Researcher: What surface does this antibody Fv cover on archaeal large ribosomal subunit protein uL23?

Modeller: A patch of strand, helix and loop, with exposed hydrophobic side chains flanked by aspartates. Structures and outcomes here are all computed, with each verdict resting on a predicted interface rather than a measurement.

Researcher: The target is: MEKKARPASVWGAKKSAGRAAGRAETSSSFDPYAVLKAPLSTEKSIRQIEFENKLVFAVDRSATKRDVKRAVEQLFKVKVAAVNIQNAFQGTKRAYVRLASGSLASDVSADLGLI

The starting Fv is: VH: EVQLVESGGGLIQPGGSLRLSCVVSGFTISGNRMSWIRQAPGKGLEWVSVIYKSGTTMYADSVKGRFTISRDSSQNTLYLQMNSLRAEDTAVYYCARVKNYFDAWGQGTLVTVSS VL: DIQMTQSPSPLSASVGDRVTITCQASQDIRSKLNWYQQKPGKAPKLLIHDASKLHAGVPSRFSGSGSGTDFTFTISSLQPEDIATYYCQQYYGFRWTFGGGTKVEIK

This is the structural model for those sequences.
Amino acid sequence: MEKKARPASVWGAKKSAGRAAGRAETSSSFDPYAVLKAPLSTEKSIRQIEFENKLVFAVDRSATKRDVKRAVEQLFKVKVAAVNIQNAFQGTKRAYVRLASGSLASDVSADLGLI
Amino acid sequence: EVQLVESGGGLIQPGGSLRLSCVVSGFTISGNRMSWIRQAPGKGLEWVSVIYKSGTTMYADSVKGRFTISRDSSQNTLYLQMNSLRAEDTAVYYCARVKNYFDAWGQGTLVTVSS
Amino acid sequence: DIQMTQSPSPLSASVGDRVTITCQASQDIRSKLNWYQQKPGKAPKLLIHDASKLHAGVPSRFSGSGSGTDFTFTISSLQPEDIATYYCQQYYGFRWTFGGGTKVEIK
């Protein structure tokens, strides 16, 4: 009679697999469009571009600050100084992304047609 | 007078490559965002790719990794290099100038991918 | 990506009729929606941008309205030259998408 004797170790591996596989995955599996959903443009965000060197994005609700930094740097070839996340109650997030002094938010915004 | 003229379409077997060209006049290509849009026979419009003023590029998921948008400012020409072509890439390919909409279009060039 | 759903498709109407086409986005896109007209064998032509703004040179019988997820395109009095397929297109996301199109025919 064939029993489930062969995969006793599979049980233990399921509990730890998520942590071991997470951040160590190859960069080829990273999709910036899975993180960044849309650029946001408001009167306030336009002032933030000019005076604070910041961009505002709608981002995936599972996105972390690290994910957002990586996505922005990869798509726009800029350096990010800081990311702040604001959770919206309808299940979306906003990310406020300040660029490092060598990168201009105004240049990225002009490319995107925001200004 | 703004004019965009696509060329380079034709019949190709699956797995093959083609390069499309779009020669523009009436504006400078480097001063504008430019895009490729395609339309399969009897089907709707599908955005393919964009190149921004800075040279930053973006692609639809369906073509990412296989297609490359580029430009030559001295020739005032936009390109689409299409590799690893599939039957579903069969379409008329349009080039377009981009504002927050596609304000000027070429007449298109037909690419047929068939065994 | 943001899905755009157009209805009806196709649509038959008589000359002089008021024609209404709707477009629904899978998420809030504000007013970042454009409408194009495409005649057989021709490239698309912009009619309406930013949901309701008439593009230069476009006849005033064309109009658009809506915001958020629900958008409407209207031809107030259908003319024979308006036989075409009409597409909505969002530019809210990084990857722009079109609706499936609405073919308008004369009865």
């Amino acid at each position: 009679m064939e029993k489930k004797a062969r995969p006793a170790s599979v049980w233990g591996a399921k509990k730890s697999a998520g942590r071991a596989a997470g951040r160590a995955e190859t960069s080829s599996s990273f999709d910036p469009y899975a993180v960044l959903k849309a650029p946001l443009s408001t009167e306030k965000s336009i002032r933030q571009i000019e005076f604070e060197n910041k961009l505002v994005f709608a981002v995936d609700r599972s996105a972390t600050k690290r994910d957002v930094k990586r996505a922005v740097e990869q798509l726009f070839k800029v350096k990010v100084a800081a990311v702040n996340i604001q959770n919206a109650f309808q299940g979306t997030k906003r990310a406020y992304v300040r660029l490092a002094s060598g990168s201009l938010a105004s240049d990225v915004s002009a490319d995107l047609g925001l200004i | 007078e703004v004019q965009l003229v696509e060329s380079g379409g034709g019949l190709i077997q699956p797995g093959g490559s083609l390069r499309l060209s779009c020669v523009v006049s009436g504006f400078t290509i480097s001063g504008n965002r430019m895009s490729w849009i395609r339309q399969a026979p009897g089907k709707g419009l599908e955005w393919v790719s964009v190149i921004y003023k800075s040279g930053t590029t973006m692609y639809a998921d369906s073509v990412k990794g296989r297609f490359t948008i580029s430009r030559d400012s001295s020739q005032n020409t936009l390109y689409l290099q299409m590799n690893s072509l599939r039957a579903e890439d069969t379409a008329v390919y349009y080039c377009a100038r981009v504002k927050n909409y596609f304000d000027a279009w070429g007449q298109g060039t037909l690419v047929t991918v068939s065994s | 990506d943001i899905q755009m759903t157009q209805s009806p498709s196709p649509l038959s109407a008589s000359v002089g009729d008021r024609v209404t086409i709707t477009c629904q986005a899978s998420q809030d896109i504000r007013s970042k929606l454009n409408w194009y007209q495409q005649k057989p064998g021709k490239a698309p032509k912009l009619l309406i941008h930013d949901a309701s703004k008439l593009h230069a040179g476009v006849p005033s019988r064309f109009s658009g309205s809506g915001s958020g997820t629900d958008f409407t395109f209207t031809i107030s009095s259908l003319q024979p030259e308006d036989i075409a397929t009409y597409y909505c297109q969002q530019y809210y996301g990084f990857r722009w998408t079109f609706g499936g199109g609405t073919k308008v025919e004369i009865k």

Numbering is sequential along each chain. H: and L: mark the heavy and light chains, and target residues have no prefix. Each step modifies the template, the best design so far.

What about H:R33K + L:G93R + L:F94V? H:R33 hydrogen-bonds to L112's backbone, L:G93 grazes K37 and A38, and L:F94 nestles against Y33, L36 through P39, F57, F76 and L112.

Modeller: This is predicted to be very harmful. No reliable pose emerges. Valine may underfill the hydrophobic site, but the replacements cannot be judged separately.

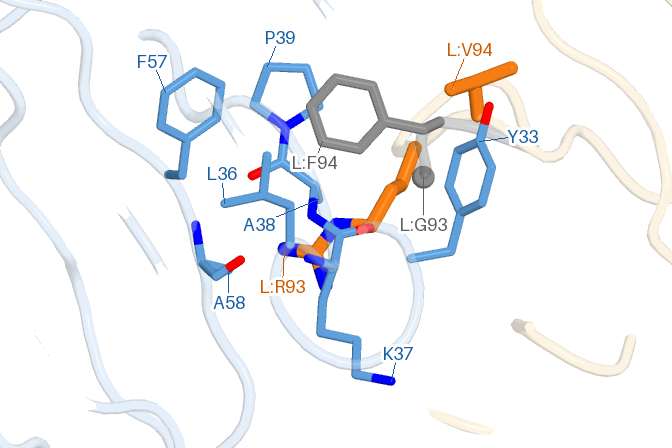
L:F94V and L:G93R on the template's pose near Y33, K37 and P39, with old side chains gray, new ones orange and target residues blue. Here and below, any dashes link polar atoms that lie close in one sampled model; only those that persist from model to model count as bonds in the text.

Researcher: And H:Y52D + H:Y59F + L:Y92F? H:Y52 rests on D111 and L112, H:Y59 brushes Y33, and L:Y92 covers A38 and L40.

Modeller: They are predicted to weaken binding greatly. Both phenylalanines keep the old contacts, but H:D52 puts negative charge beside D111. Repulsion may explain why H:R33 and H:K53 lose their hydrogen bonds.

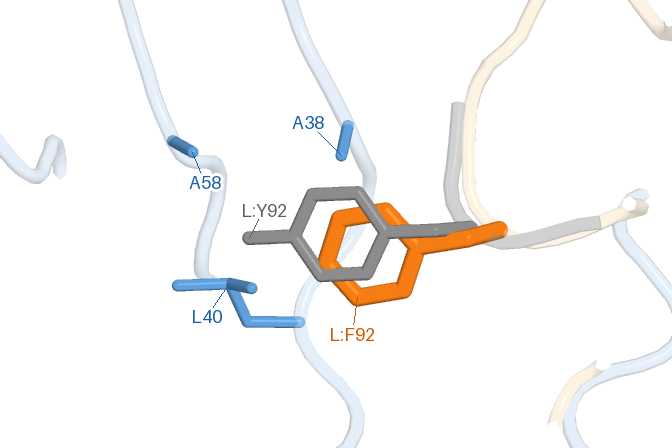
L:Y92F beside A38 and L40.

Researcher: Next is H:Y52P + H:Y59F + L:F94S, at positions touching D111 and L112, Y33, and the hydrophobic site, respectively.

Modeller: The set is predicted to be severely harmful, leaving the placement uncertain. Serine offers little nonpolar surface, and proline could distort CDR-H2.

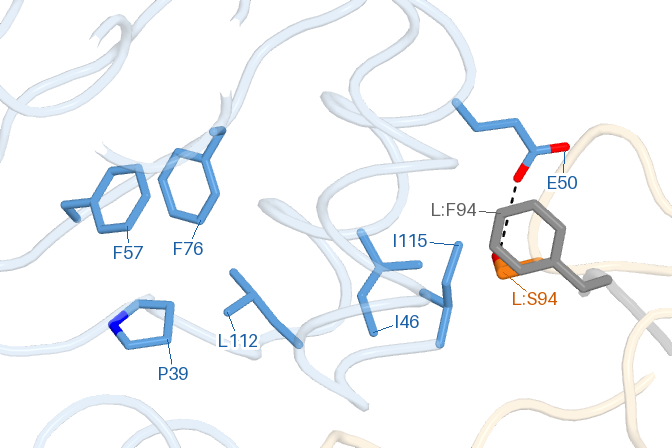
L:F94S with P39, F57 and F76.

Researcher: How about H:M58G + L:Y92H? H:M58 lies against Y33 and F76, and L:Y92 against A38 and L40.

Modeller: That is predicted to weaken binding. The pose shifts, H:G58 only skims Y33, and H:H92's place is not involved: it is L:H92 that keeps A38 and loses L40. New contacts from H:R33 to L112 and H:T56 to L75 apparently cannot repay the lost packing.

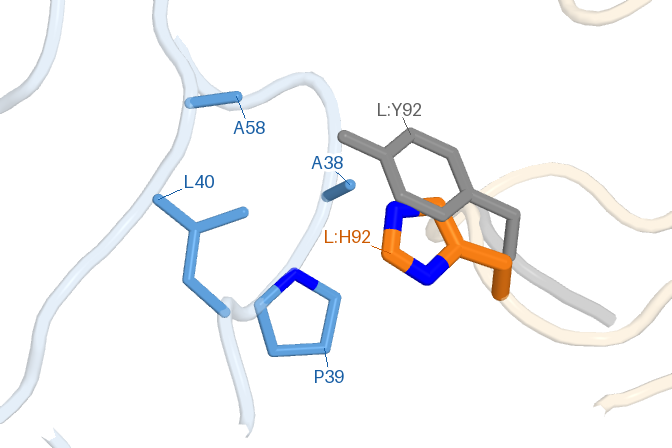
L:Y92H near A38 and L40.

Researcher: Then H:K53H + L:F94N + L:R95W? H:K53's backbone bonds to D111, L:F94 fills the hydrophobic site, and L:R95 pairs with D31 and touches Y33.

Modeller: Binding is predicted to weaken sharply, with no dependable pose. Polar asparagine probably suits that site poorly, and tryptophan cannot form the salt bridge.

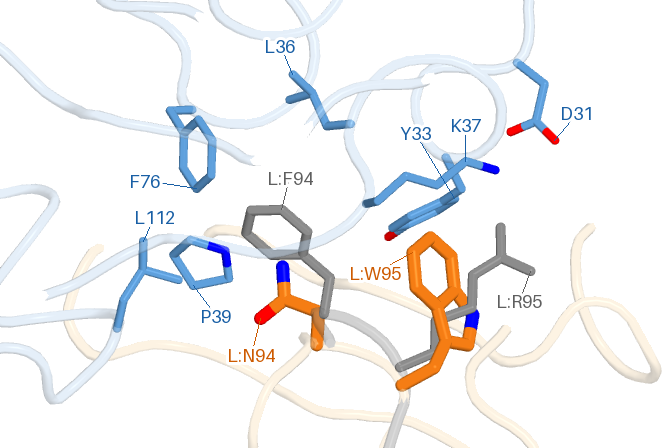
L:F94N and L:R95W on the template's pose near D31, Y33 and F76.

Researcher: What of H:R33Y + H:S54Q + L:F94T? H:R33 bonds to L112, H:S54 bonds to D111 through both backbone and side chain, and L:F94 occupies the hydrophobic site.

Modeller: This is predicted to be highly harmful, and the complex is unresolved. Disturbing polar anchors and nonpolar packing together may be too much.

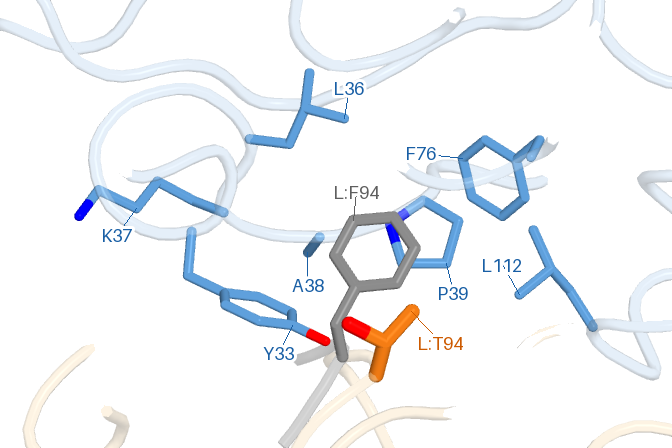
L:F94T on the template's pose near L36, P39 and F76.

Researcher: Consider H:Y52R + H:M58L + L:F94L. The old residues meet D111 and L112, Y33 and F76, and the hydrophobic site, respectively.

Modeller: They are predicted to weaken binding substantially. No trustworthy pose shows why. Arginine near D111 looks complementary, but opposite charge alone guarantees no fit.

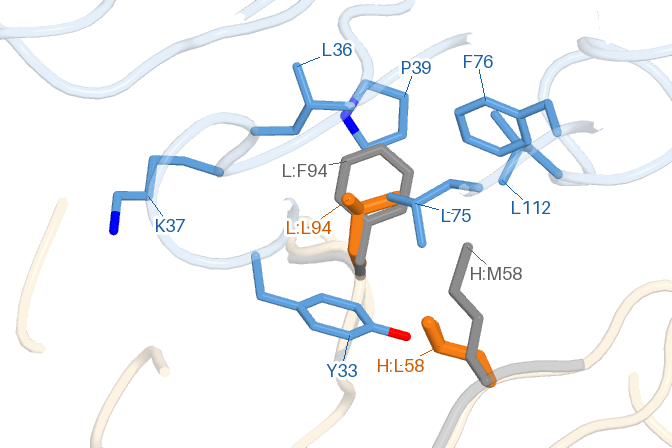
L:F94L and H:M58L with Y33, L75 and F76.

Researcher: And H:S54P + L:Y92R, where serine bonds to D111 and tyrosine covers A38 and L40?

Modeller: The pair is predicted to be very harmful, with no convincing placement. Proline lacks both a backbone NH and a hydroxyl, while arginine brings charge to nonpolar neighbours. Either could be responsible.

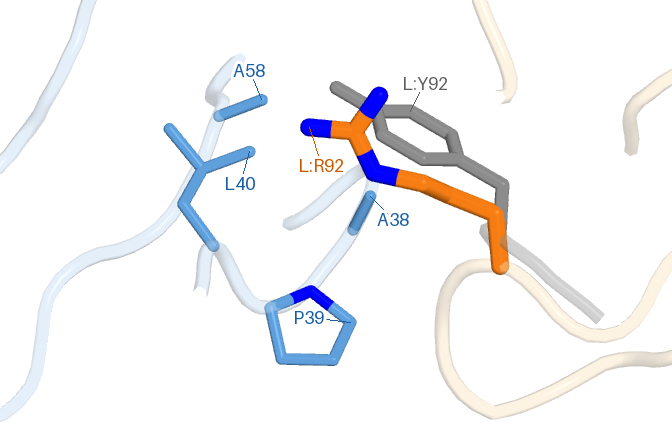
L:Y92R on the template's pose near A38 and L40.

Researcher: What about H:T56V + L:R30G? H:T56 grazes L75 and D111, and L:R30 sits near the target's similarly charged R94.

Modeller: This is predicted to strengthen binding, and it becomes the template. H:V56 packs against F76, and L:G30 has no stable contact. L:F94 gains a backbone hydrogen bond with K37, though L:R95 loses its salt bridge. Swapping hydroxyl for methyl beside F76 and removing repulsion could both contribute.

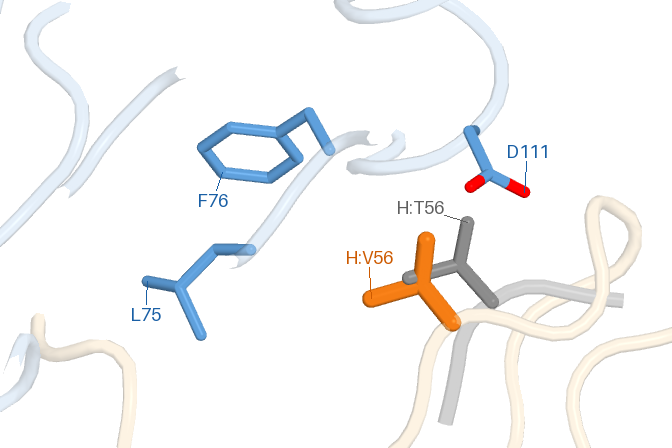
H:T56V with L75, F76 and D111.

Researcher: Now H:M58W + L:Y92F + L:F94Y? H:M58 touches Y33 and F76, L:Y92 touches A38 and L40, and L:F94 fills its site while bonding to K37.

Modeller: They are predicted to be strongly harmful. H:W58 meets Y33, L36 and L75, and L:F92 keeps its contacts. L:Y94 retains the K37 bond but loses F76 and L112, and L:R95 leaves Y33. The larger rings may crowd this region.

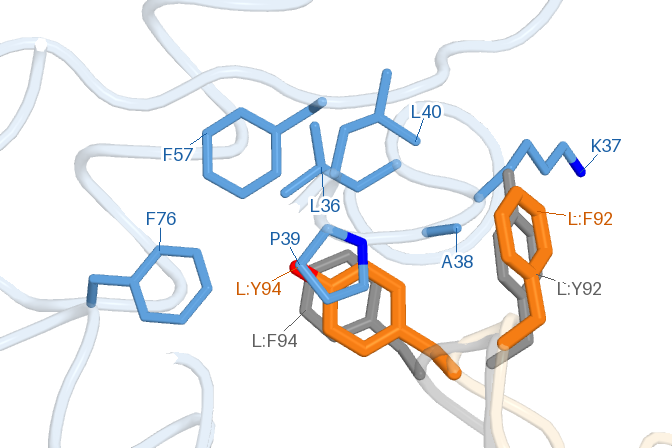
L:F94Y and L:Y92F with K37, L40 and F76.

Researcher: Next comes H:Y52I + H:K53E + H:N100D. H:Y52 contacts D111 and L112, H:K53's backbone bonds to D111, and H:N100 brushes L112 and G113.

Modeller: Binding is predicted to weaken considerably. H:I52 keeps only D111, H:D100 just grazes G113, and H:M58 loses F76. H:E53 loses the hydrogen bond and sets acid against D111, again suggesting repulsion.

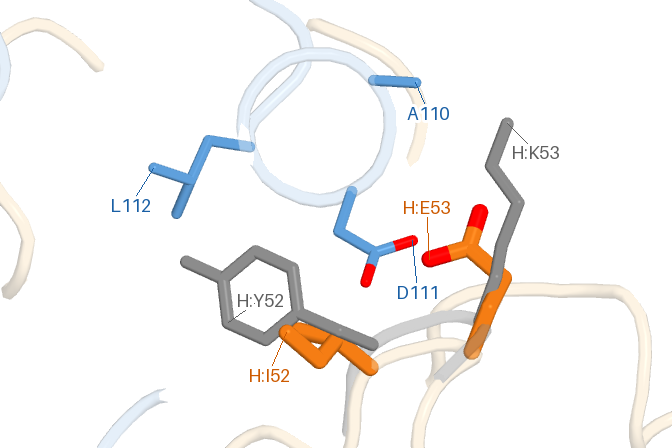
H:Y52I and H:K53E near A110, D111 and L112.

Researcher: And H:R33S + H:Y52K + L:F94Y? H:R33 bonds to L112, H:Y52 rests on D111 and L112, and L:F94 sits in its site, bonded to K37.

Modeller: This is predicted to be markedly harmful. H:S33 has no lasting contact, H:K52 touches only D111, and L:Y94 packs broadly without the K37 bond. H:K53's bond and L:Y92's contact with L40 also go. Serine is probably too short to replace arginine.

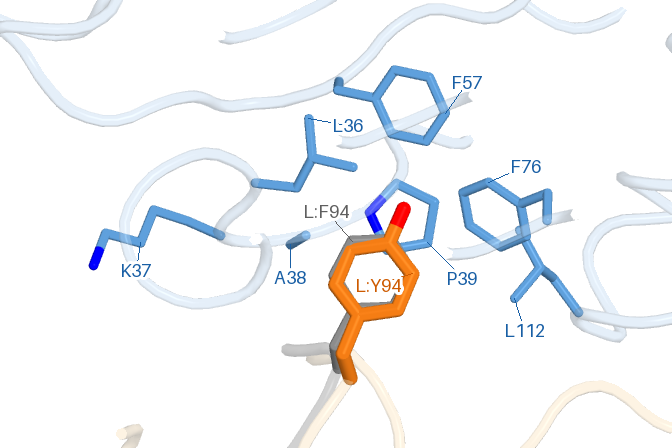
L:F94Y with K37, P39 and F76.

Researcher: What about H:Y52L + H:K53L + L:F94L? These positions hold the packing on D111 and L112, the backbone bond to D111, and the hydrophobic site with its K37 bond.

Modeller: The set is predicted to be helpful and becomes the template. H:L52 touches D111, and H:L53 preserves the backbone bond. L:L94 packs only on L36 and P39 but keeps its K37 bond, while L:K32 gains a hydrogen bond to S41. Preserved backbone bonding may outweigh reduced packing. L:F94L also belonged to an unfavorable set, so context seems to matter.

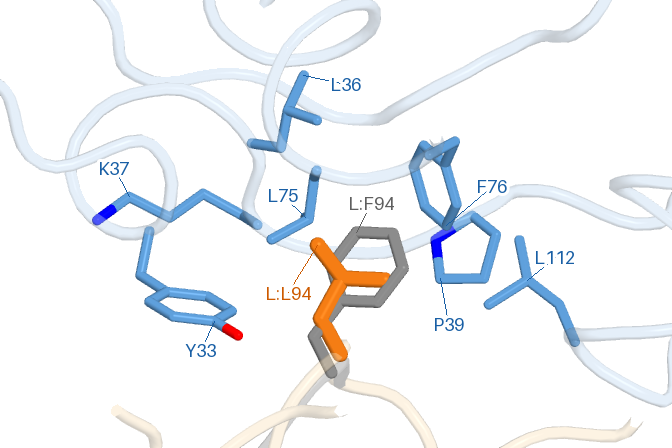
L:F94L with L36, K37 and P39.

Researcher: Then H:L53Y + H:M58L + L:H55Y? H:L53's backbone bonds to D111, H:M58 lies against Y33 and F76, and L:H55 has no regular contact.

Modeller: They are predicted to strengthen binding, giving a new template. H:Y53 keeps the bond and covers A110 and D111, H:L58 meets Y33 and L75, and L:Y55 stays clear. H:R33 adds a bond to D111's backbone, H:Y59's backbone bonds to Y33, and H:K64 packs on Y33, although L:L94 leaves L36 and P39. A closer heavy-chain fit is plausible, but no single replacement can take credit.

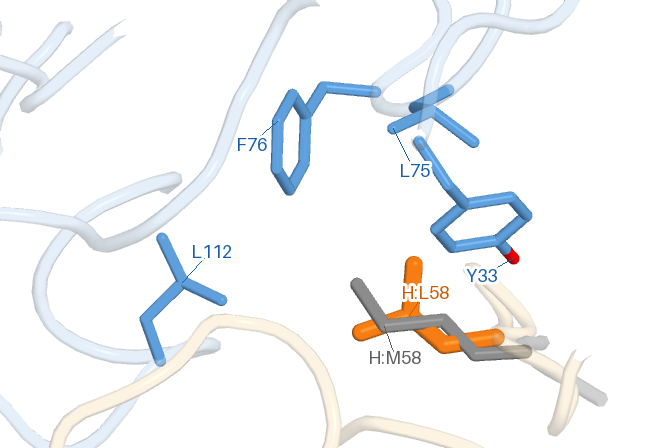
H:M58L with Y33, L75 and F76.

Researcher: And H:L58Y + H:K99S + L:Y92L? H:L58 touches Y33 and L75, H:K99 has no persistent contact, and L:Y92 covers A38 and L40.

Modeller: This is predicted to be very harmful, and no firm pose results. Tyrosine might be too bulky at H:58, or leucine might fit A38 and L40 poorly.

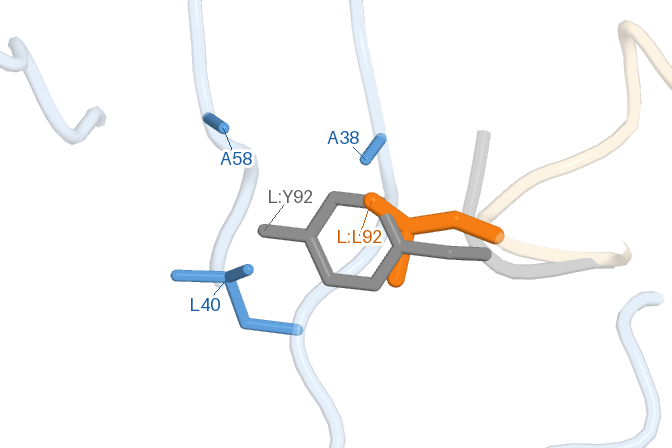
L:Y92L on the template's pose near A38 and L40.

Researcher: Which design is best overall?

Modeller: The one carrying H:Y52L + H:K53Y + H:T56V + H:M58L + L:R30G + L:H55Y + L:F94L. It is predicted to bind far better than the start, with a confidently modelled interface.

Its sequence is: VH: EVQLVESGGGLIQPGGSLRLSCVVSGFTISGNRMSWIRQAPGKGLEWVSVILYSGVTLYADSVKGRFTISRDSSQNTLYLQMNSLRAEDTAVYYCARVKNYFDAWGQGTLVTVSS VL: DIQMTQSPSPLSASVGDRVTITCQASQDIGSKLNWYQQKPGKAPKLLIHDASKLYAGVPSRFSGSGSGTDFTFTISSLQPEDIATYYCQQYYGLRWTFGGGTKVEIK

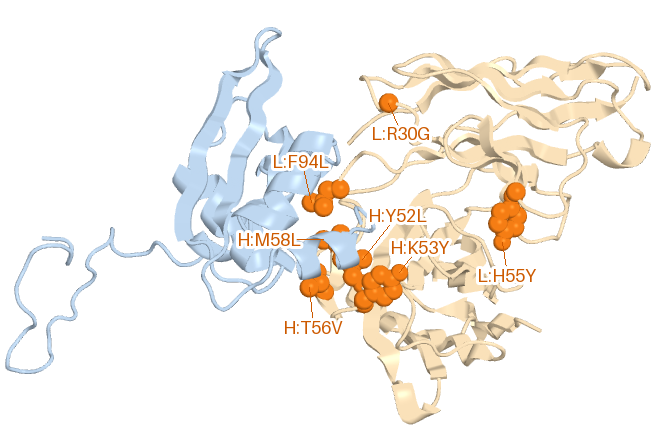
The final complex, with the target pale blue, the binder pale orange and side chains differing from the start as orange spheres.

Researcher: What does this target want from a binder?

Modeller: Around D111 and L112, the predictions favor hydrogen bonds from arginine at H:33, serine at H:54 and the H:53 backbone, with leucine at H:52 and tyrosine at H:53 packing alongside. For Y33, L75 and F76, they favor modest hydrophobic side chains, valine at H:56 and leucine at H:58. Along the strand, they favor tyrosine at L:92 over A38 and L40, and leucine or phenylalanine at L:94 with its backbone bonded to K37. Lysines at H:64 and L:32 secure the edges at D31 and S41.

They disfavor acids near D111, proline at H:52 or H:54, glycine or large rings at H:58, and small or polar residues at L:94, and they lean against positive charge near R94. Every replacement came with others, so these preferences are inferences from combinations.